The surface that this binder covered was an open face of beta strands, where valines and histidines lay among long, charged side chains, several of them arginines. It belonged to a ribosome hibernation-promoting factor of the HPF/YfiA family, from an unclassified Spiroplasma. The binder was a helical miniprotein of 91 residues.

The target had this sequence: MQFVIRGKNIEVTEAIRERIINSLEKISKYKIINLDDTIHVEVRTYKENLSRVRVVLDLKGKSNHLHAEGQHIDLYVAIDEVRHKLEEQLRRMKDRWIPRGKEKFTKVEFPVDLTLDEDI

The binder began as this one: SFIDTLKLMLRKSRVALERLEKKDQSDPEIRRNIKNGRRIIREGKEAIAKGDEGAIKEIYQEVQRFINTDDDDAQDLSFYMWVALDIYLNQ

This is the structural model for those sequences.
Amino acid sequence: MQFVIRGKNIEVTEAIRERIINSLEKISKYKIINLDDTIHVEVRTYKENLSRVRVVLDLKGKSNHLHAEGQHIDLYVAIDEVRHKLEEQLRRMKDRWIPRGKEKFTKVEFPVDLTLDEDI
Amino acid sequence: SFIDTLKLMLRKSRVALERLEKKDQSDPEIRRNIKNGRRIIREGKEAIAKGDEGAIKEIYQEVQRFINTDDDDAQDLSFYMWVALDIYLNQ
């Protein structure tokens, strides 16, 4: 599993990076997770000692993604909350097992979806 | 596919922009966030549609340098655009 990590109002030190990876890597026990899957992690502080952790896990082999966030005064607790939320979603995906198959991606022009943005 | 995730991140960034646009625009920080958010989303979508990796990388760097703000909708916009552009560049 590949980690892409950024901080907002906090320096993501090597120690913080290692702590994030060590906690979230535990979700790799789920067989639906591939080595090439990417997880984006944002760590932010608000007030004194309040941390927020947000993630998007891109399940490339399943054409799917998971989103979770956690907040706590202890960064480690916030990371653990995110891990538990991801695990709950991964268990629910097991209950609705979708076999790995050919992606039903009709030849949809990529610009078509971008033209739905009428704000211009 | 990465395309489905990419589209969702772009949609979430657009929703964040819409929420930001509904705020009190007498605040110059809110106006600045709207201006930056509109440009980043528009230029990001155009660069992705063209497959212009040079432009995508430039916008990616701008999103990483996005002015720090306490506004939650501006933060959401930055986060989802960051994920979208990174997924494109690494897929």

All the interfaces here were generated by a model, and every effect on binding was predicted from them, with nothing measured. Each design carried one replacement in the binder and was compared with the best sequence so far, which I'll call the reference.

We began in the binder's fourth helix with W to H at position 82, which, if tested, should come out far behind the starting reference. The tryptophan had rested against the target's V4, R6, H40 and V41, and with histidine the binder could not be placed reliably. A smaller, more polar ring presumably covered that patch poorly.

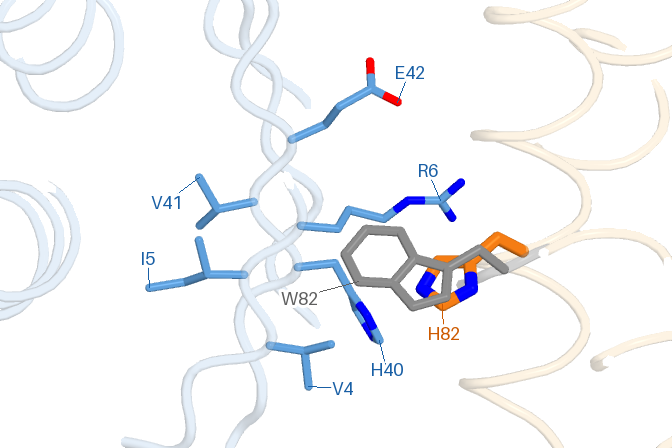
W to H at position 82, with the old side chain in gray, the new one in orange, and target residues including V4, R6, H40 and V41 in blue. Only one of the repeated predictions is pictured each time, with dashes for its possible hydrogen bonds; the text goes by what most predictions agree on, which may be fewer bonds.

After Q to Y at position 75, earlier in the same helix, predicted binding deteriorated sharply. The glutamine had lain along the target's R44 and hydrogen-bonded to its Y46 and R52. Tyrosine gave no dependable complex, perhaps because a rigid ring could not follow the path of a flexible amide side chain.

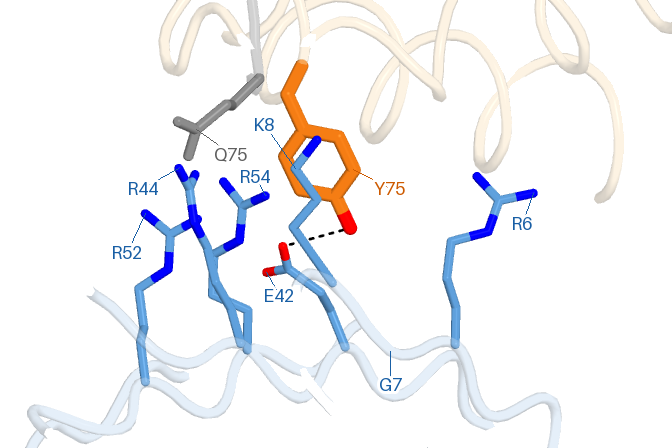
Q to Y at position 75, shown with the target's E42, R44, R52 and R54.

For W to F at position 82, computed binding was much lower. The packing against the target's V4, R6, H40 and V41 gave way to an uncertain placement. Phenylalanine was aromatic and hydrophobic too, so the breadth of tryptophan's double ring seemed to matter.

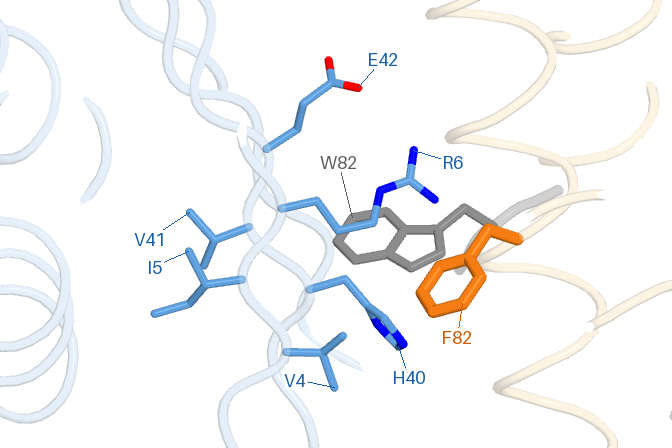
W to F at position 82, beside the target's V4, R6, H40 and V41.

All told, the design with R to L at position 14 was expected to bind more weakly. This arginine in the first helix had no lasting partner on the target, and leucine only grazed the target's L116. The binder moved, bringing its F2, I3 and K7 against the target's C-terminal stretch, while hydrogen bonds from binder T5 to target D58 and from binder Q75 to target Y46 disappeared. The new packing apparently did not repay those losses.

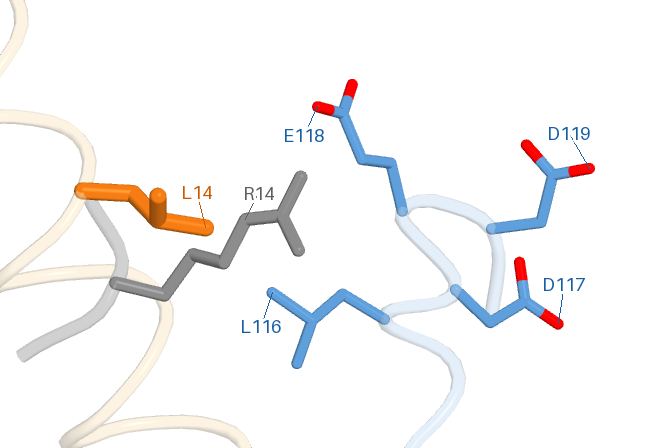
R to L at position 14, with the target's L116 through D119.

The design with F to Q at position 66 probably bound more strongly, according to the model, and it became the reference. Both side chains, in the loop after the third helix, merely brushed the target's K8, so the contacts did not explain the gain. A polar amide may simply have suited a loop near a lysine better than a greasy ring did.

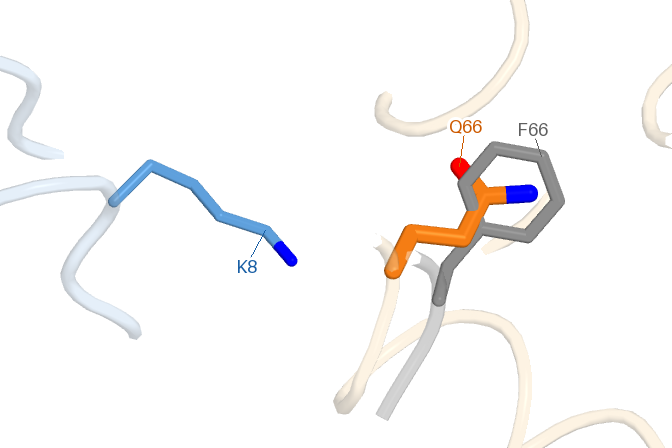
F to Q at position 66, next to the target's K8.

With Q66 carried forward, we came to D to A at position 76, predicted to come out level with the reference, which therefore stayed. This aspartate in the fourth helix had formed a salt bridge with the target's R54, which alanine scarcely reached. Elsewhere, binder D72 gained a salt bridge to target R52, binder T5 a hydrogen bond to target H65, and binder Y80 packing against target H67, while binder V83 left target V56. Gains and losses may have cancelled.

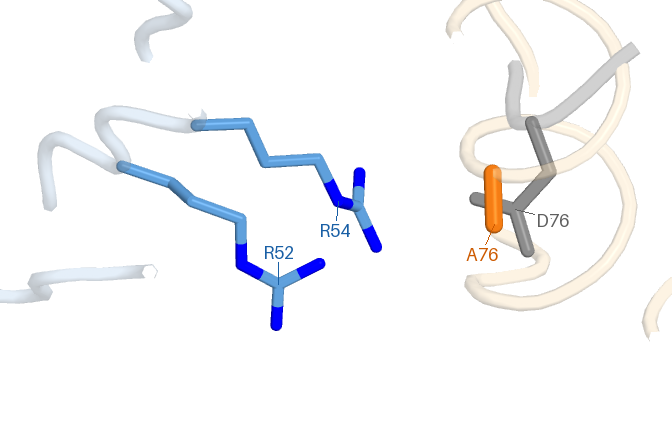
D to A at position 76, facing the target's R52 and R54.

After Q to W at position 64, in the third helix, modelled binding deteriorated greatly. Glutamine had hydrogen-bonded to the target's R6 and, through its backbone, to the target's K8, whereas tryptophan only leaned on R6. The binder's F2, K7 and R11 picked up packing on the target's C-terminal stretch, but that seemed a poor exchange for polar bonds to the strand.

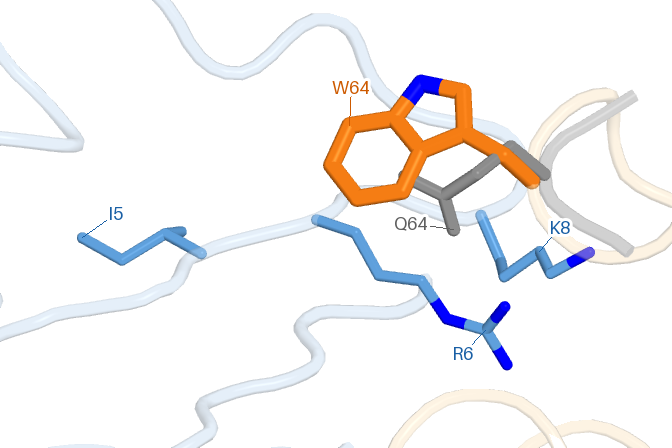
Q to W at position 64, alongside the target's I5, R6 and K8.

For W to F at position 82, now in the presence of Q66, predicted binding was again far lower. In this reference the tryptophan spanned the target's V4, I5, R6, H40 and V41, and phenylalanine yielded no trustworthy arrangement. The altered loop evidently could not make up for the smaller ring.

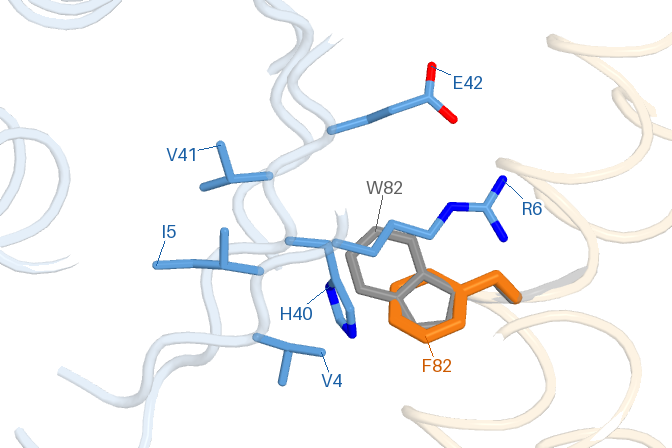
W to F at position 82, with the target's V4, I5, R6, H40 and V41.

Taken as a whole, the design with D to N at position 76 was predicted to bind about as well as the reference, which stayed in place. Asparagine turned the salt bridge with the target's R54 into a hydrogen bond. As with alanine, binder D72 gained a salt bridge to target R52, and binder Y80 came to rest against target H67. The charge at position 76 seemed dispensable, perhaps because these neighbors compensated.

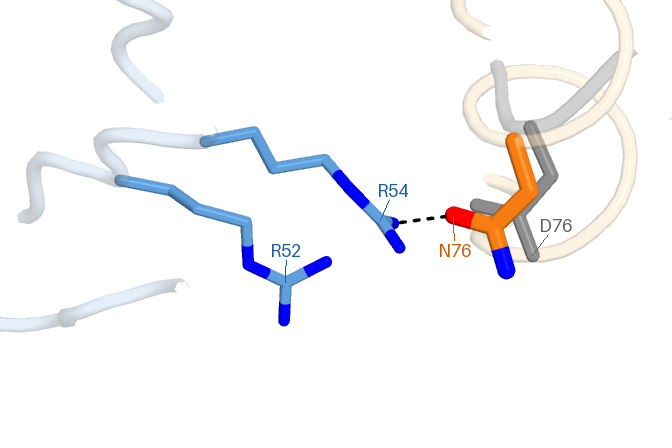
D to N at position 76, beside the target's R52 and R54.

The design with D to Y at position 86 probably bound much more weakly, by the same calculation. Late in the fourth helix, aspartate had both touched and hydrogen-bonded to the target's H40. Tyrosine spread over the target's V4, T38 and H40 without that bond, and the binder shifted. Despite some new polar contacts, binder Q64 lost its bonds to target R6 and K8, and binder Q75 its bond to target Y46. The bulky ring may have levered the binder out of position.

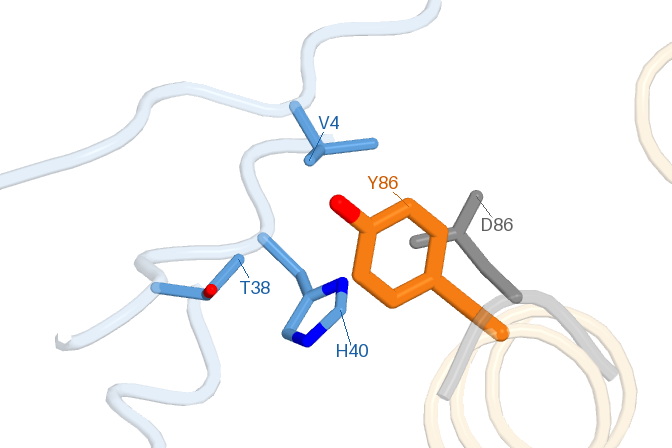
D to Y at position 86, near the target's V4, T38 and H40.

If tested, Q to S at position 75 would be expected to fall behind the reference. Glutamine had packed against the target's R44 and Y46 and bonded to its Y46 and R52. Serine hydrogen-bonded to the target's R44 and R54 instead, as the binder slid and its V63 lost a backbone bond to target K8. Polarity without glutamine's reach appeared insufficient.

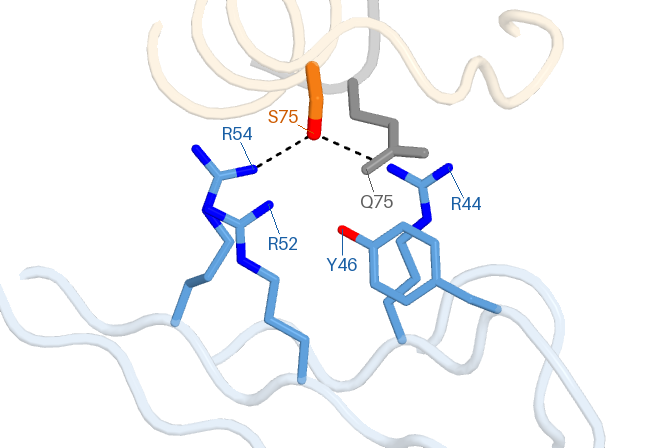
Q to S at position 75, among the target's R44, Y46, R52 and R54.

Following W to V at position 82, expected binding deteriorated severely. Where tryptophan had bridged the target strands bearing V4 and H40, valine left the model without a convincing complex. It was probably too short to cover the patch, and its branched shape is also less comfortable in a helix.

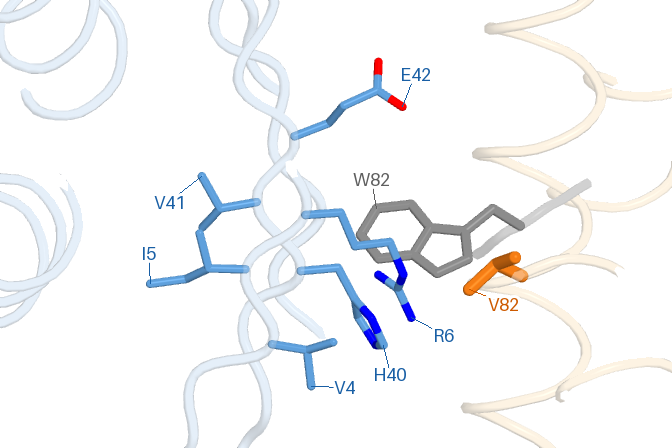
W to V at position 82, opposite the target's V4, R6, H40 and V41.

For Q to W at position 75, modelled binding was far lower. The residue left the target's R44, Y46 and R52 and settled on its R6 and K8. In the displaced binder, D72 gained a salt bridge to target R44, but S1, V63 and Q64 lost hydrogen bonds to the target's S63, K8 and R6, respectively. As with tyrosine, a large ring seemed not to fit glutamine's place.

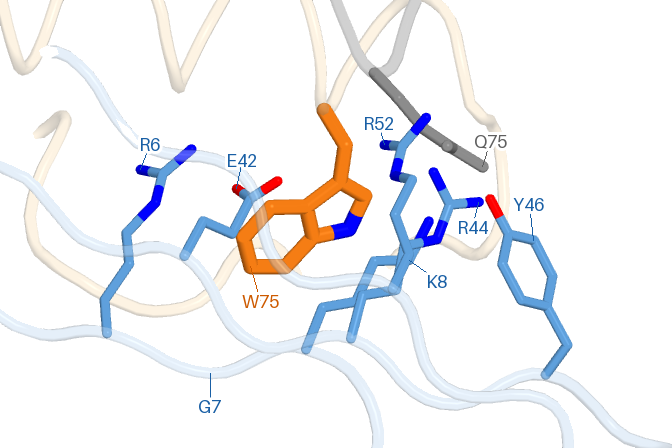
Q to W at position 75, with the target's R6, K8, R44, Y46 and R52.

All told, the design with D to S at position 86 was predicted to bind more weakly. Serine kept both the hydrogen bond and the packing with the target's H40, although binder Q64 lost its bond to target R6. The local contacts did not account for the drop; aspartate's charge or shape may have added something that neither serine nor tyrosine offered.

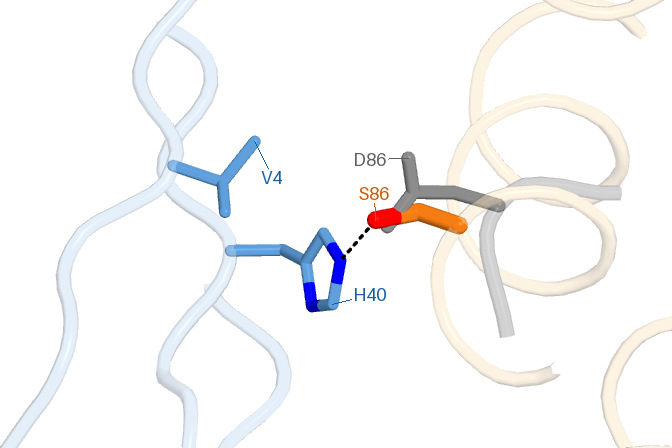
D to S at position 86, beside the target's V4 and H40.

The design with Y to L at position 88 probably bound far less strongly, on the model's estimate. Neither residue, near the end of the fourth helix, held any consistent contact with the target. Yet binder Q64 lost its bond to target R6, and binder Q75 its bonds to target Y46 and R52, while the binder's V63, D70 and D72 found new partners. The effect looked indirect, and the tyrosine may have supported the binder's own fold.

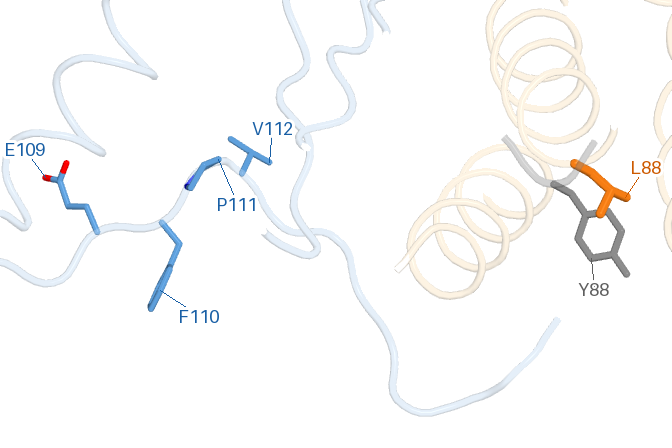
Y to L at position 88, shown with the target's E109 through V112.

The design with I to D at position 67 was expected to come out ahead if tested, and it took over as the reference. This loop isoleucine had no regular target contact, and aspartate just skimmed the target's N9. Binder D72 replaced Q75 as the hydrogen-bond partner of target Y46, and binder Y80 bonded to target H67. A negative charge plausibly suited a loop near the target's K8 and R44, though it formed no steady salt bridge in this design.

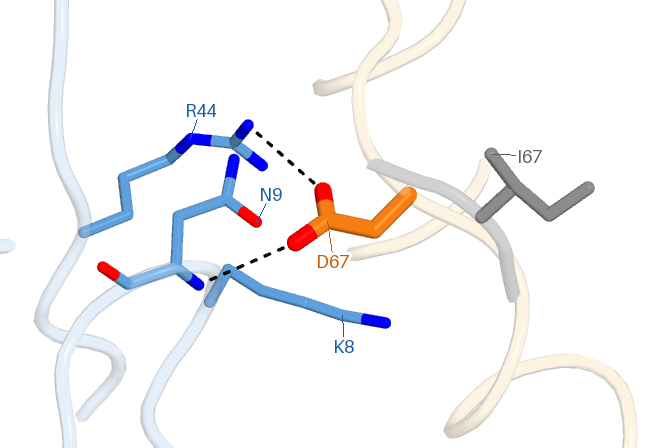
I to D at position 67, near the target's K8, N9 and R44.

After Q to D at position 75, with Q66 and D67 both kept, predicted binding deteriorated. Glutamine had lain against the target's R44 and bonded to its R52. Aspartate made salt bridges to the target's R44, R52 and R54, but also sat close to its negatively charged E42. The binder shifted, and its Q64 let go of target R6 and K8. Repulsion and shorter reach may have outweighed the attractive pairings.

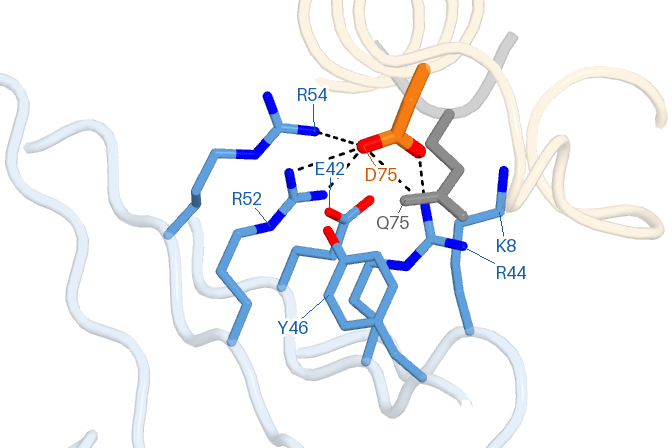
Q to D at position 75, among the target's E42, R44, R52 and R54.

For W to F at position 82 on this newer reference, computed binding was lower, though by less than before. Phenylalanine stayed on the target's V4, R6 and H40 but missed its V41, and the contacts of binder D72 with target Y46 vanished, as did the bond from binder Y80 to target H67. The binder's D67 may have helped hold things in place, but the smaller ring still covered less.

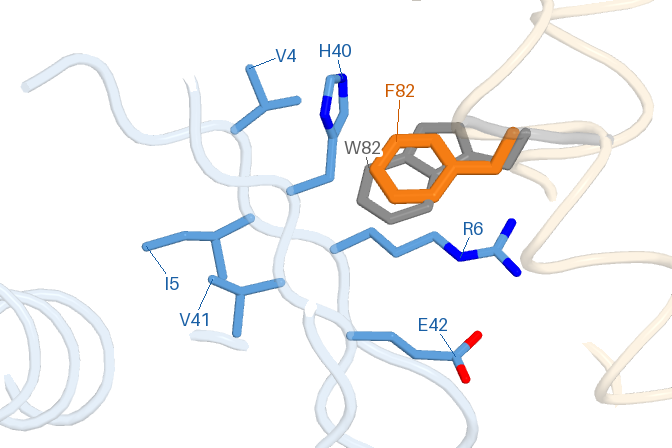
W to F at position 82, against the target's V4, R6, H40 and V41.

All told, the design with D to A at position 76, this time alongside D67, was predicted to bind more strongly, and it became the reference. The salt bridge to the target's R54 again dwindled to a faint touch. In the first helix, binder T5 gained a hydrogen bond and packing with target H65, and binder K12 met target H67, while elsewhere binder S1 and D72 released target S63 and Y46. Alanine favors helices, and shedding a negative charge may have paid off only once D67 had added one.

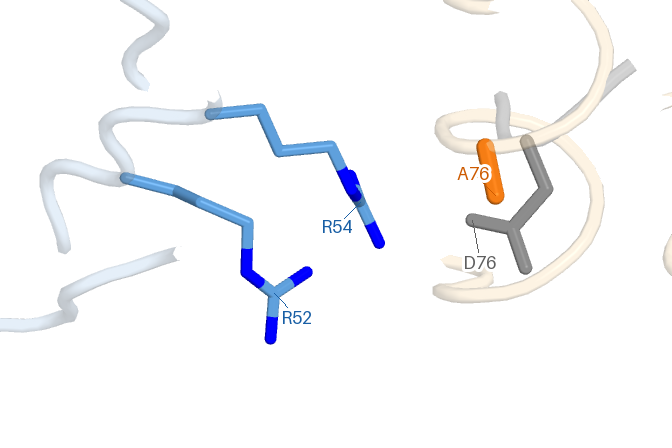
D to A at position 76, with the target's R52 and R54.

That design was the best overall, with far stronger predicted binding than the start. It combined F to Q at position 66, I to D at position 67 and D to A at position 76, and its interface was modelled with confidence.

Its sequence was: SFIDTLKLMLRKSRVALERLEKKDQSDPEIRRNIKNGRRIIREGKEAIAKGDEGAIKEIYQEVQRQDNTDDDDAQALSFYMWVALDIYLNQ

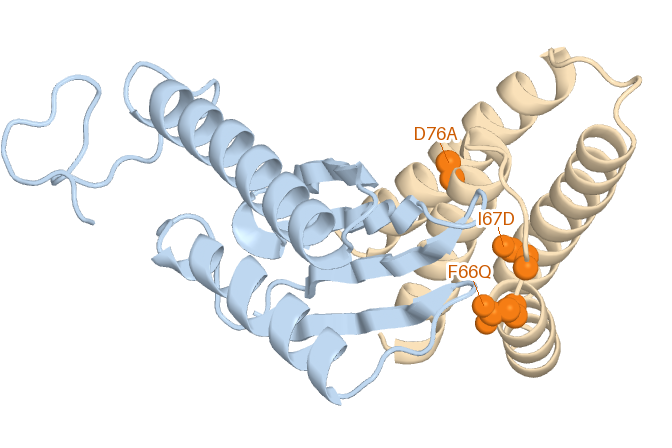
The whole final complex, with the target in pale blue, the binder in pale orange, and the replaced side chains Q66, D67 and A76 as orange spheres.

So what did this target want? The predictions favored a broad tryptophan at binder position 82, over the target's V4, I5, R6, H40 and V41. They favored glutamine at 75, long and neutral among the target's arginines, glutamine at 64 for bonding to its R6 and K8, and aspartate at 86 against its H40. In the binder's loop they preferred a polar residue at 66 and an acidic one at 67, which ultimately paired with the target's K8 and R44. At 76, a small alanine matched or beat aspartate, depending on the background, and neutral asparagine matched it where tried. The binder's L8, M9 and F79 supplied packing around the target's V56 and H65, though they were never varied.

The predictions argued against shrinking position 82, putting large rings at 64, 75 or 86, shortening 75, or exchanging the binder's R14 or Y88 for leucine, however idle those residues looked. Extra salt bridges or packing on the target's tail were no assurance of better predicted binding when hydrogen bonds to the strands were lost along the way.